The target was a peptide-methionine (R)-S-oxide reductase from the DPANN group: MNWKKKLSTEQYHILREKGTELPFTGKYLYNKGKGKYICAACGAALFSSETKFDSACGWPSFFAAEGNVELKKDTNQGMHRIEVLCKKCGGHLGHVFDDGPKPTGKRFCINSLSLDFKKEKT

The starting design was a minibinder of 78 residues: SWEEMLREFRQGIQSVRQMARRGEYRSALRLARRVARGLRKAIKQLKRQRGYDRNVLRELERMLREIERLVRELERKQ

In silico complex, binder last:
Amino acid sequence: MNWKKKLSTEQYHILREKGTELPFTGKYLYNKGKGKYICAACGAALFSSETKFDSACGWPSFFAAEGNVELKKDTNQGMHRIEVLCKKCGGHLGHVFDDGPKPTGKRFCINSLSLDFKKEKT
Amino acid sequence: SWEEMLREFRQGIQSVRQMARRGEYRSALRLARRVARGLRKAIKQLKRQRGYDRNVLRELERMLREIERLVRELERKQ
Repeated sequence: MNWKKKLSTEQYHILREKGTELPFTGKYLYNKGKGKYICAACGAALFSSETKFDSACGWPSFFAAEGNVELKKDTNQGMHRIEVLCKKCGGHLGHVFDDGPKPTGKRFCINSLSLDFKKEKT
Repeated sequence: SWEEMLREFRQGIQSVRQMARRGEYRSALRLARRVARGLRKAIKQLKRQRGYDRNVLRELERMLREIERLVRELERKQ
């Protein structure tokens, strides 16, 4: 797949070059719609709107993932974080932390640019 | 955390300056405008919190002034 052809420059920077979108700029930060968040590159289902919560940070936050994520240790720039990747295409999504709410205690902090949203039909 | 968000804004400003030094003025301006927009939204969100940290606000406002100056400088180079 030619990701530079499929993805916008900004999406490519996030998904393929491990960038982080600027805080408070993502289109899904305050999205309250019901549905599924899919990988913007390959379409894999990554997060459900049912696990989305307001963490008061500048990126979309989820307390649980669907089965299509992979976790990887990230020590970039001396920081000790756990990277979240799309398991299907390897795209960079963001990071996960242990300061999240019940039931999981996890906070998946995810770039809007890594996601598309499939709204649930009502 | 606000500390992580401040770090990302500082990185954004540094990236704008690096692009400008390389003569990449169009890209620098586009990024600078995104940084400014993010900072304005961050200030608005911070002020909605009761008892917000004034040091964080001061730093956000300092960065906003800095990036707004860069935007004006870069616009003159277009």

The site lay mostly on target loops. The stretch from Thr20 to Thr25 offered a hydrophobic run of Leu22, Pro23 and Phe24, with Cys57 and Trp59 nearby and Glu10, Gln77, Met79 and Arg81 further out. The binder met it with two helices. From the first, Met5, Glu8 and Phe9 gathered around target Pro23, while Arg7 lay against target Met79. From the second, Arg30 and Arg34 paired with target Glu10, and Val35 touched target Leu22. Binder Trp2, Lys41, Ala42 and Gln45 surrounded target Phe24.

All structures and changes in binding described here came from computation, not measurement.

The first candidate, Gly12Tyr, was predicted to strengthen binding. Glycine had made no steady contact from the first helix, whereas tyrosine lay against target Glu21 and Leu22 and hydrogen-bonded to the backbone of Thr20 and Leu22. Filling this vacancy apparently outweighed the loss of binder Met5's contact with target Cys57 and of binder Arg30's salt bridge. This became the working design.

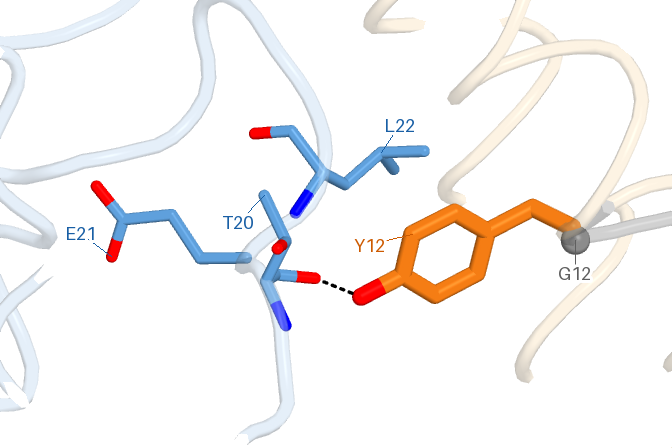
Gly12Tyr, with the old residue in gray, the new in orange, and target Thr20, Glu21 and Leu22 in blue. Only one of the repeated predictions is pictured each time, with dashes for its possible hydrogen bonds; the text counts only contacts that most of the models share.

With Ala42Met, in the second helix, predicted binding was weaker. Methionine touched target Phe24 just as alanine had, while binder Tyr12 lost its hydrogen bond to target Leu22. The longer side chain found no new partner and may have nudged the binder out of position. Alanine stayed.

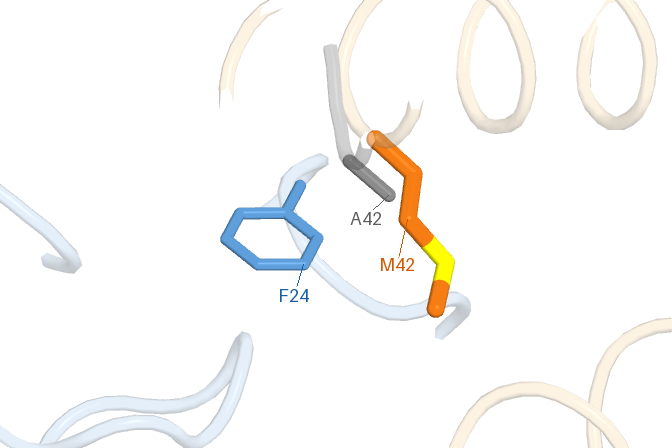
Ala42Met beside target Phe24.

Tyr12Lys was predicted to be harmful. Lysine kept the hydrogen bond to target Thr20 and the packing against Leu22, but lost the Glu21 contact and the bond to Leu22. A flexible chain probably covered this loop less well than a broad ring, and tyrosine was retained.

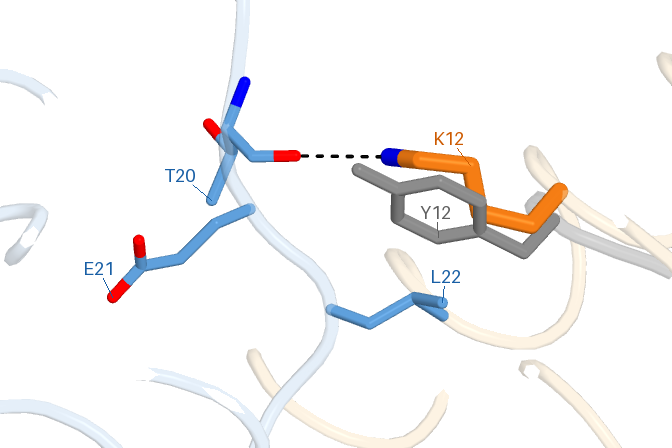
Tyr12Lys with target Thr20, Glu21 and Leu22.

Gly38Lys was predicted to weaken binding greatly and was set aside. The glycine, in the second helix, had only grazed target Pro23 and Phe24, and the variant could not be placed reliably on the target. A glycine with little contact may still matter because it leaves room for a close approach.

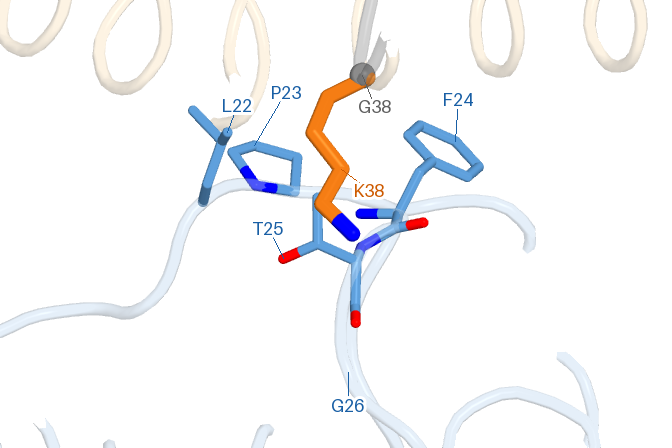
Gly38Lys laid onto the earlier design's pose, with target residues Leu22 through Gly26.

Glu8Val gave stronger predicted binding and was carried forward. Both side chains reached from the first helix to target Thr20, Pro23 and Trp59, a largely nonpolar patch that likely suited valine better than a carboxylate, which is costly to take out of water. Binder Met5 also regained target Cys57. Binder Tyr12 lost its hydrogen bond to target Leu22, so that bond appeared dispensable.

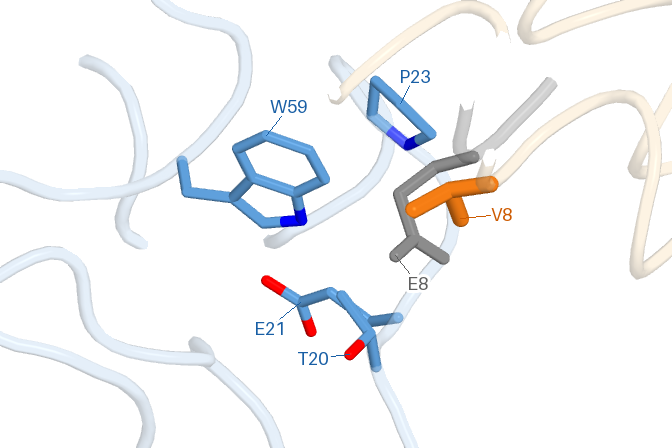
Glu8Val among target Thr20, Pro23 and Trp59.

Met5Phe/Gln11Asp, both in the first helix, was predicted to be very harmful. Phenylalanine kept methionine's contacts with target Pro23, Phe24, Cys57 and Trp59, but aspartate lost glutamine's hydrogen bond to target Gln77, and binder Tyr12 came away from target Glu21. The rigid ring, the missing bond or both could have been responsible. Neither substitution was kept.

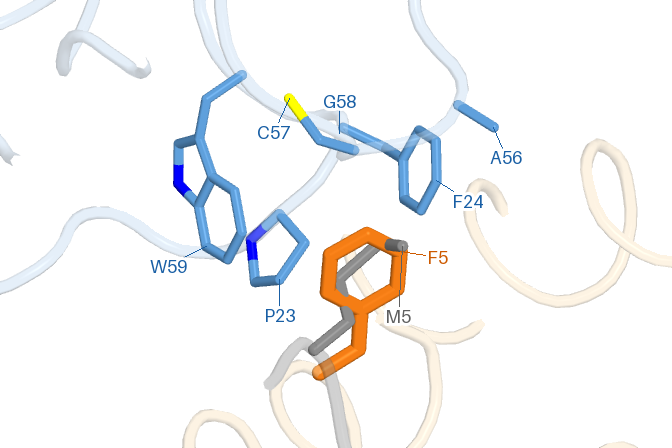
Met5Phe with target Pro23, Phe24, Cys57 and Trp59.

For Tyr12Leu/Val35Met, predicted binding was much weaker, and no dependable model of the complex emerged. Both original residues had touched target Leu22, one from each helix. Leucine could not supply tyrosine's side-chain hydrogen bond, and methionine may have crowded the loop, but their effects could not be separated. The working design stood.

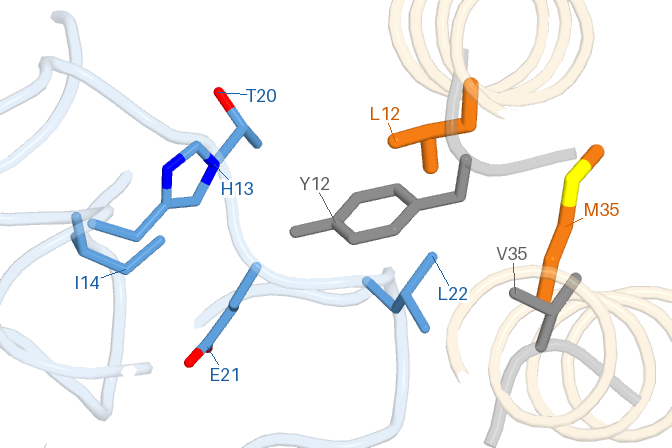
Tyr12Leu/Val35Met near target His13, Ile14, Thr20, Glu21 and Leu22.

Arg34Leu/Val35Ala, in the second helix, was predicted to be helpful, and both substitutions were adopted. Each position still touched target Leu22, and the new leucine also reached target Thr25. Arginine had by then no salt bridge to give up. A nonpolar side chain with a smaller neighbor plausibly fitted the loop better, though neither could be credited alone.

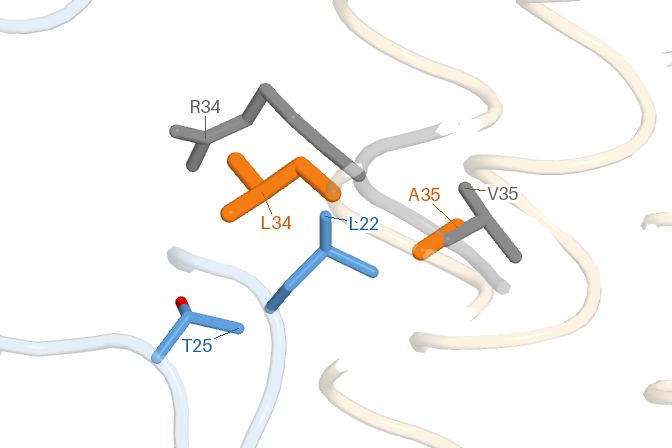
Arg34Leu/Val35Ala against target Leu22 and Thr25.

Phe9Leu/Lys41Ile was predicted to weaken binding sharply and was dropped. In the first helix, leucine held target Pro23 but no longer reached Leu22. In the second, isoleucine touched target Phe24 as lysine had. Binder Trp2 also lost target Phe24, and binder Val8 lost target Pro23, suggesting that the pair loosened packing across the hydrophobic run.

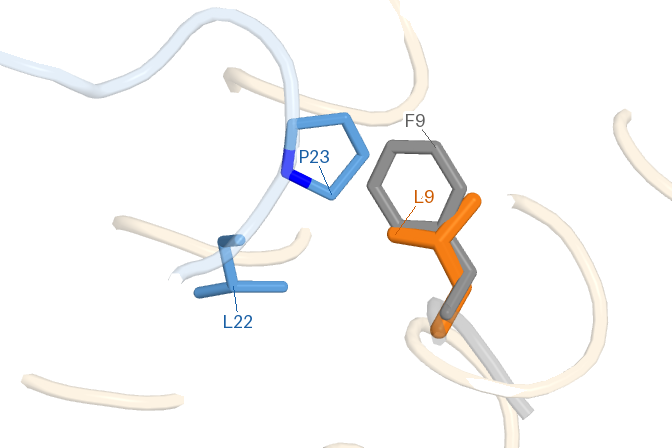
Phe9Leu with target Leu22 and Pro23.

Predicted binding was stronger with Leu31Val/Ala42Gly, which became the working design. Both substitutions trimmed the second helix. Position 31 only brushed target Leu22 before and after, and glycine touched target Phe24 less than alanine had. No new contact explained the gain, although reduced bulk may have let the helix settle more comfortably.

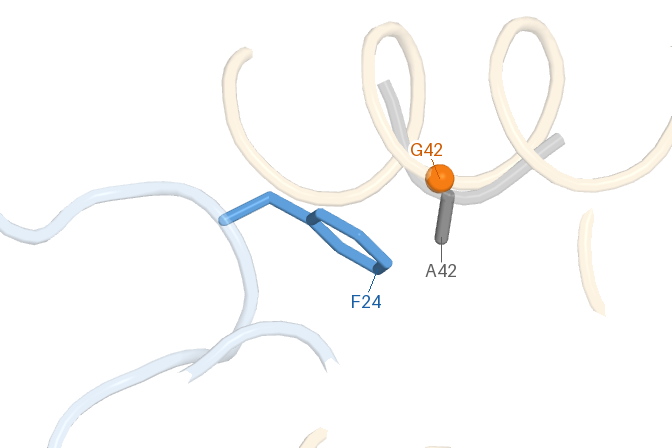
Ala42Gly beside target Phe24.

Val8Leu was predicted to be strongly harmful. Leucine retained target Thr20 and Trp59 but lost Pro23. Elsewhere, binder Glu4 parted from target Trp59, and binder Ala35 from target Leu22. Hydrophobicity alone was evidently not enough, and the space seemed to fit the shorter valine, which stayed.

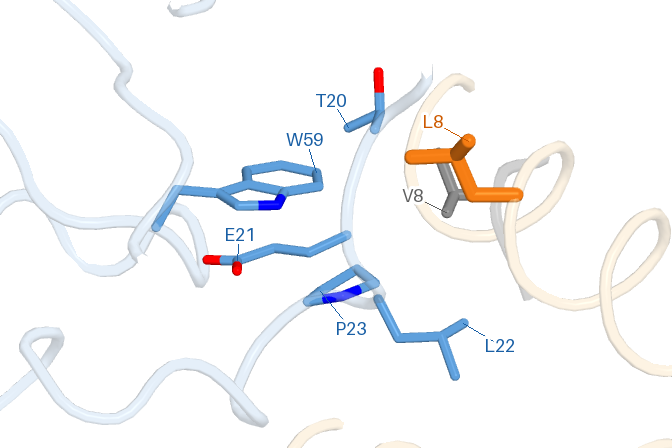
Val8Leu among target Thr20, Leu22, Pro23 and Trp59.

Met5Gln was predicted to strengthen binding and entered the working design. Glutamine still rested on target Pro23 and Trp59, but traded packing against Phe24 and Cys57 for a hydrogen bond to the Cys57 backbone. An amide of similar length to methionine probably paid off by satisfying a polar group beside the hydrophobic patch.

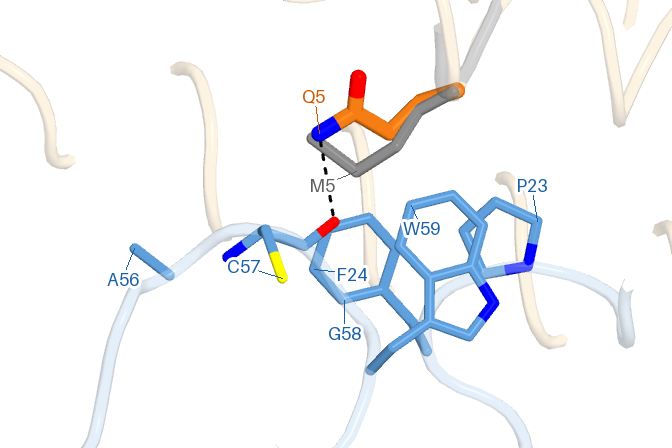
Met5Gln with target Pro23, Phe24, Cys57 and Trp59.

Gln5Leu/Arg7Asn made predicted binding much weaker and was discarded. Leucine recovered target Phe24 but could not hydrogen-bond to Cys57, and asparagine lost arginine's contact with target Met79. Binder Glu4 also lost both its packing against target Trp59 and its salt bridge to target Arg81. Either substitution could have unsettled this end of the first helix.

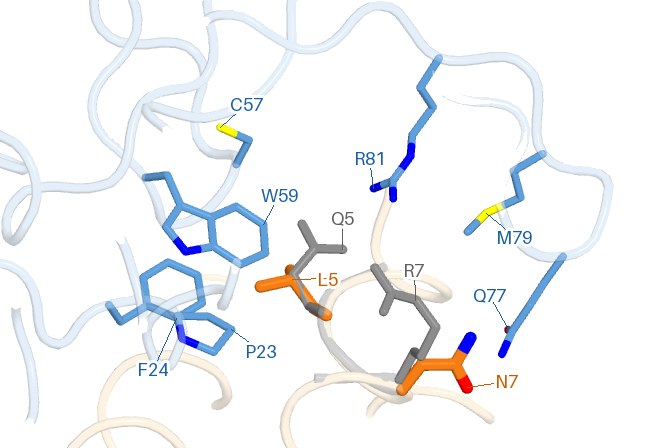
Gln5Leu/Arg7Asn with target Phe24, Cys57, Trp59, Met79 and Arg81.

Gly42Lys was predicted to be very harmful, so glycine remained. The variant had no trustworthy bound arrangement from which to read contacts. Together with the earlier methionine at this position, however, it suggested that there was little room for a long side chain opposite target Phe24.

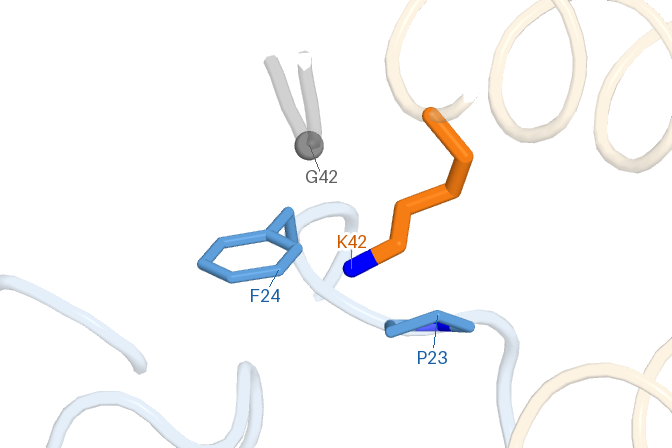
Gly42Lys near target Pro23 and Phe24.

Leu34Gln was predicted to be harmless, with binding about unchanged. Glutamine only skimmed target Leu22 and Thr25, where leucine had packed, while binder Gln11 gained a hydrogen bond to target Gln77. These changes may have offset each other, or the packing at position 34 may have mattered little. The working design kept leucine.

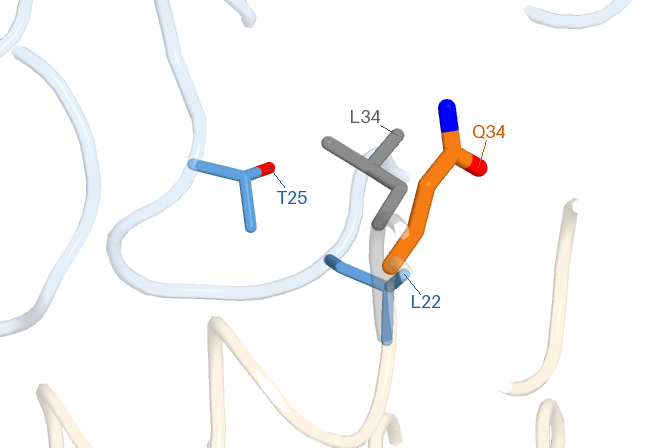
Leu34Gln beside target Leu22 and Thr25.

With Glu4Lys/Val31Phe, predicted binding was far weaker. Lysine still touched target Trp59, but reversing the charge removed the salt bridge to target Arg81. Phenylalanine reached target Glu10, and target Leu22 gained contact with binder Val8 while losing binder Ala35. Both the lost charge pair and the added bulk were plausible causes, and neither substitution was retained.

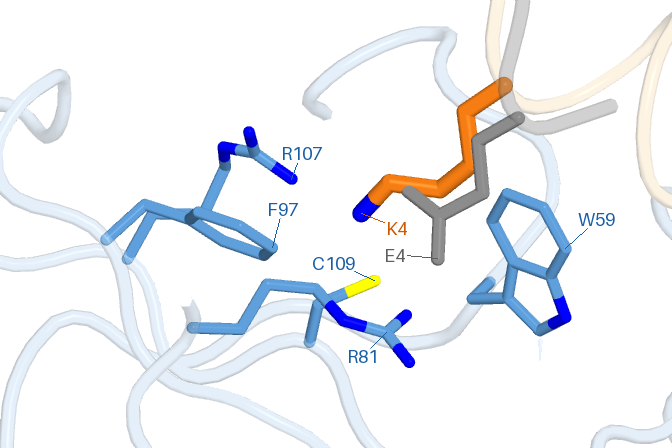
Glu4Lys with target Trp59, Arg81, Phe97, Arg107 and Cys109.

Arg7Met was predicted to weaken binding greatly, and arginine stayed. Methionine preserved the contact with target Met79 and removed a positive charge from the vicinity of target Arg81, which might have been expected to help. The contacts did not explain this result.

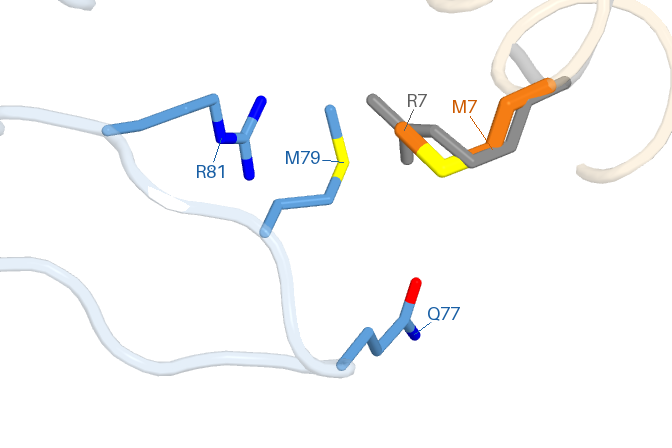
Arg7Met near target Gln77, Met79 and Arg81.

Tyr12Met/Ala35Met was predicted to be severely harmful and was not adopted. Its placement on the target was uncertain. Like Tyr12Leu/Val35Met, it removed the ring lying along target Thr20 to Leu22 while lengthening another side chain facing Leu22, so lost contact and crowding again could not be told apart.

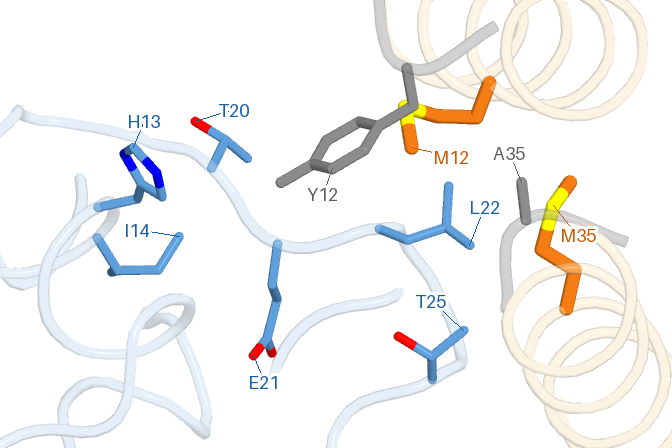
Tyr12Met/Ala35Met with target His13, Ile14, Thr20, Glu21, Leu22 and Thr25.

Leu34Ala/Gly42Leu gave much weaker predicted binding and left the working design unchanged. No reliable complex was obtained. Position 34 had tolerated looser packing against target Leu22 and Thr25, whereas long side chains at 42 had fared poorly. Crowding of target Phe24 was therefore the likelier cause, though this pair did not isolate it.

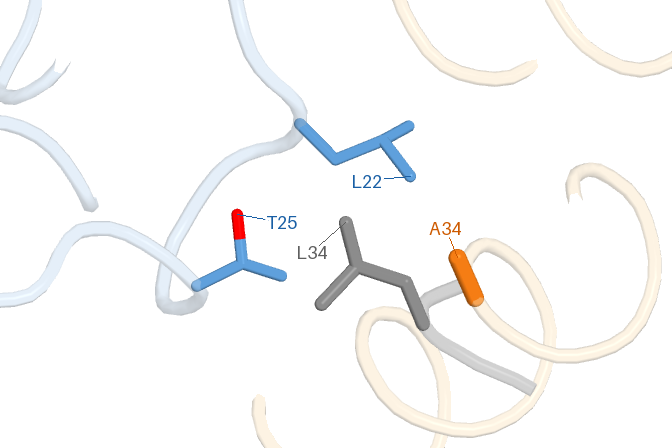
Leu34Ala beside target Leu22 and Thr25.

The best design overall carried Met5Gln/Glu8Val/Gly12Tyr/Leu31Val/Arg34Leu/Val35Ala/Ala42Gly. Its predicted binding was far stronger than that of the starting design, and its interface was modelled with confidence.

Its sequence was: SWEEQLRVFRQYIQSVRQMARRGEYRSALRVARLAARGLRKGIKQLKRQRGYDRNVLRELERMLREIERLVRELERKQ

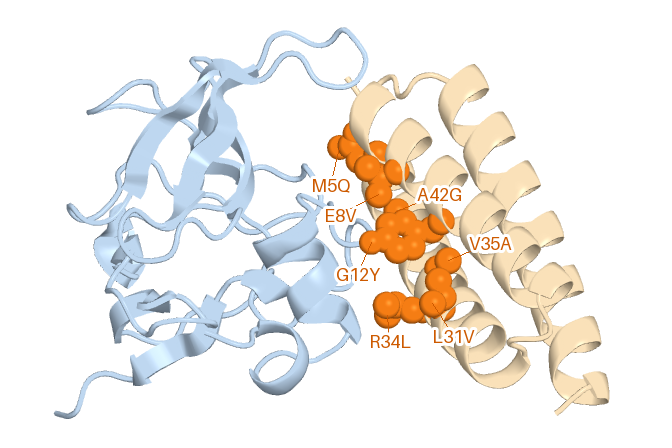
The whole final complex, with the target in pale blue, the binder in pale orange, and side chains that differ from the start as orange spheres.

Taken together, the predictions favored a binder whose first helix fitted closely against target Thr20 to Pro23 and Trp59. Single substitutions supported tyrosine at 12 and glutamine at 5, each combining packing with a hydrogen bond to the target backbone, along with compact, nonpolar valine at 8 and arginine at 7 beside target Met79. Binder Phe9, Gln11 and Glu4, the last paired with target Arg81, also seemed worth keeping, though they were changed only in double substitutions.

On the second helix, the predictions favored leaving room: glycine at 38 and 42 opposite target Phe24 and, less certainly, small side chains at 31 and 35 near target Leu22. Position 34 accepted leucine or glutamine. Binder Trp2, Lys41 and Gln45 supplied the packing around target Phe24, and binder Arg30 paired with target Glu10. The changes to avoid, according to the predictions, were long side chains at 38 or 42, glutamate or the larger leucine at 8, and the loss of binder Tyr12 or Arg7.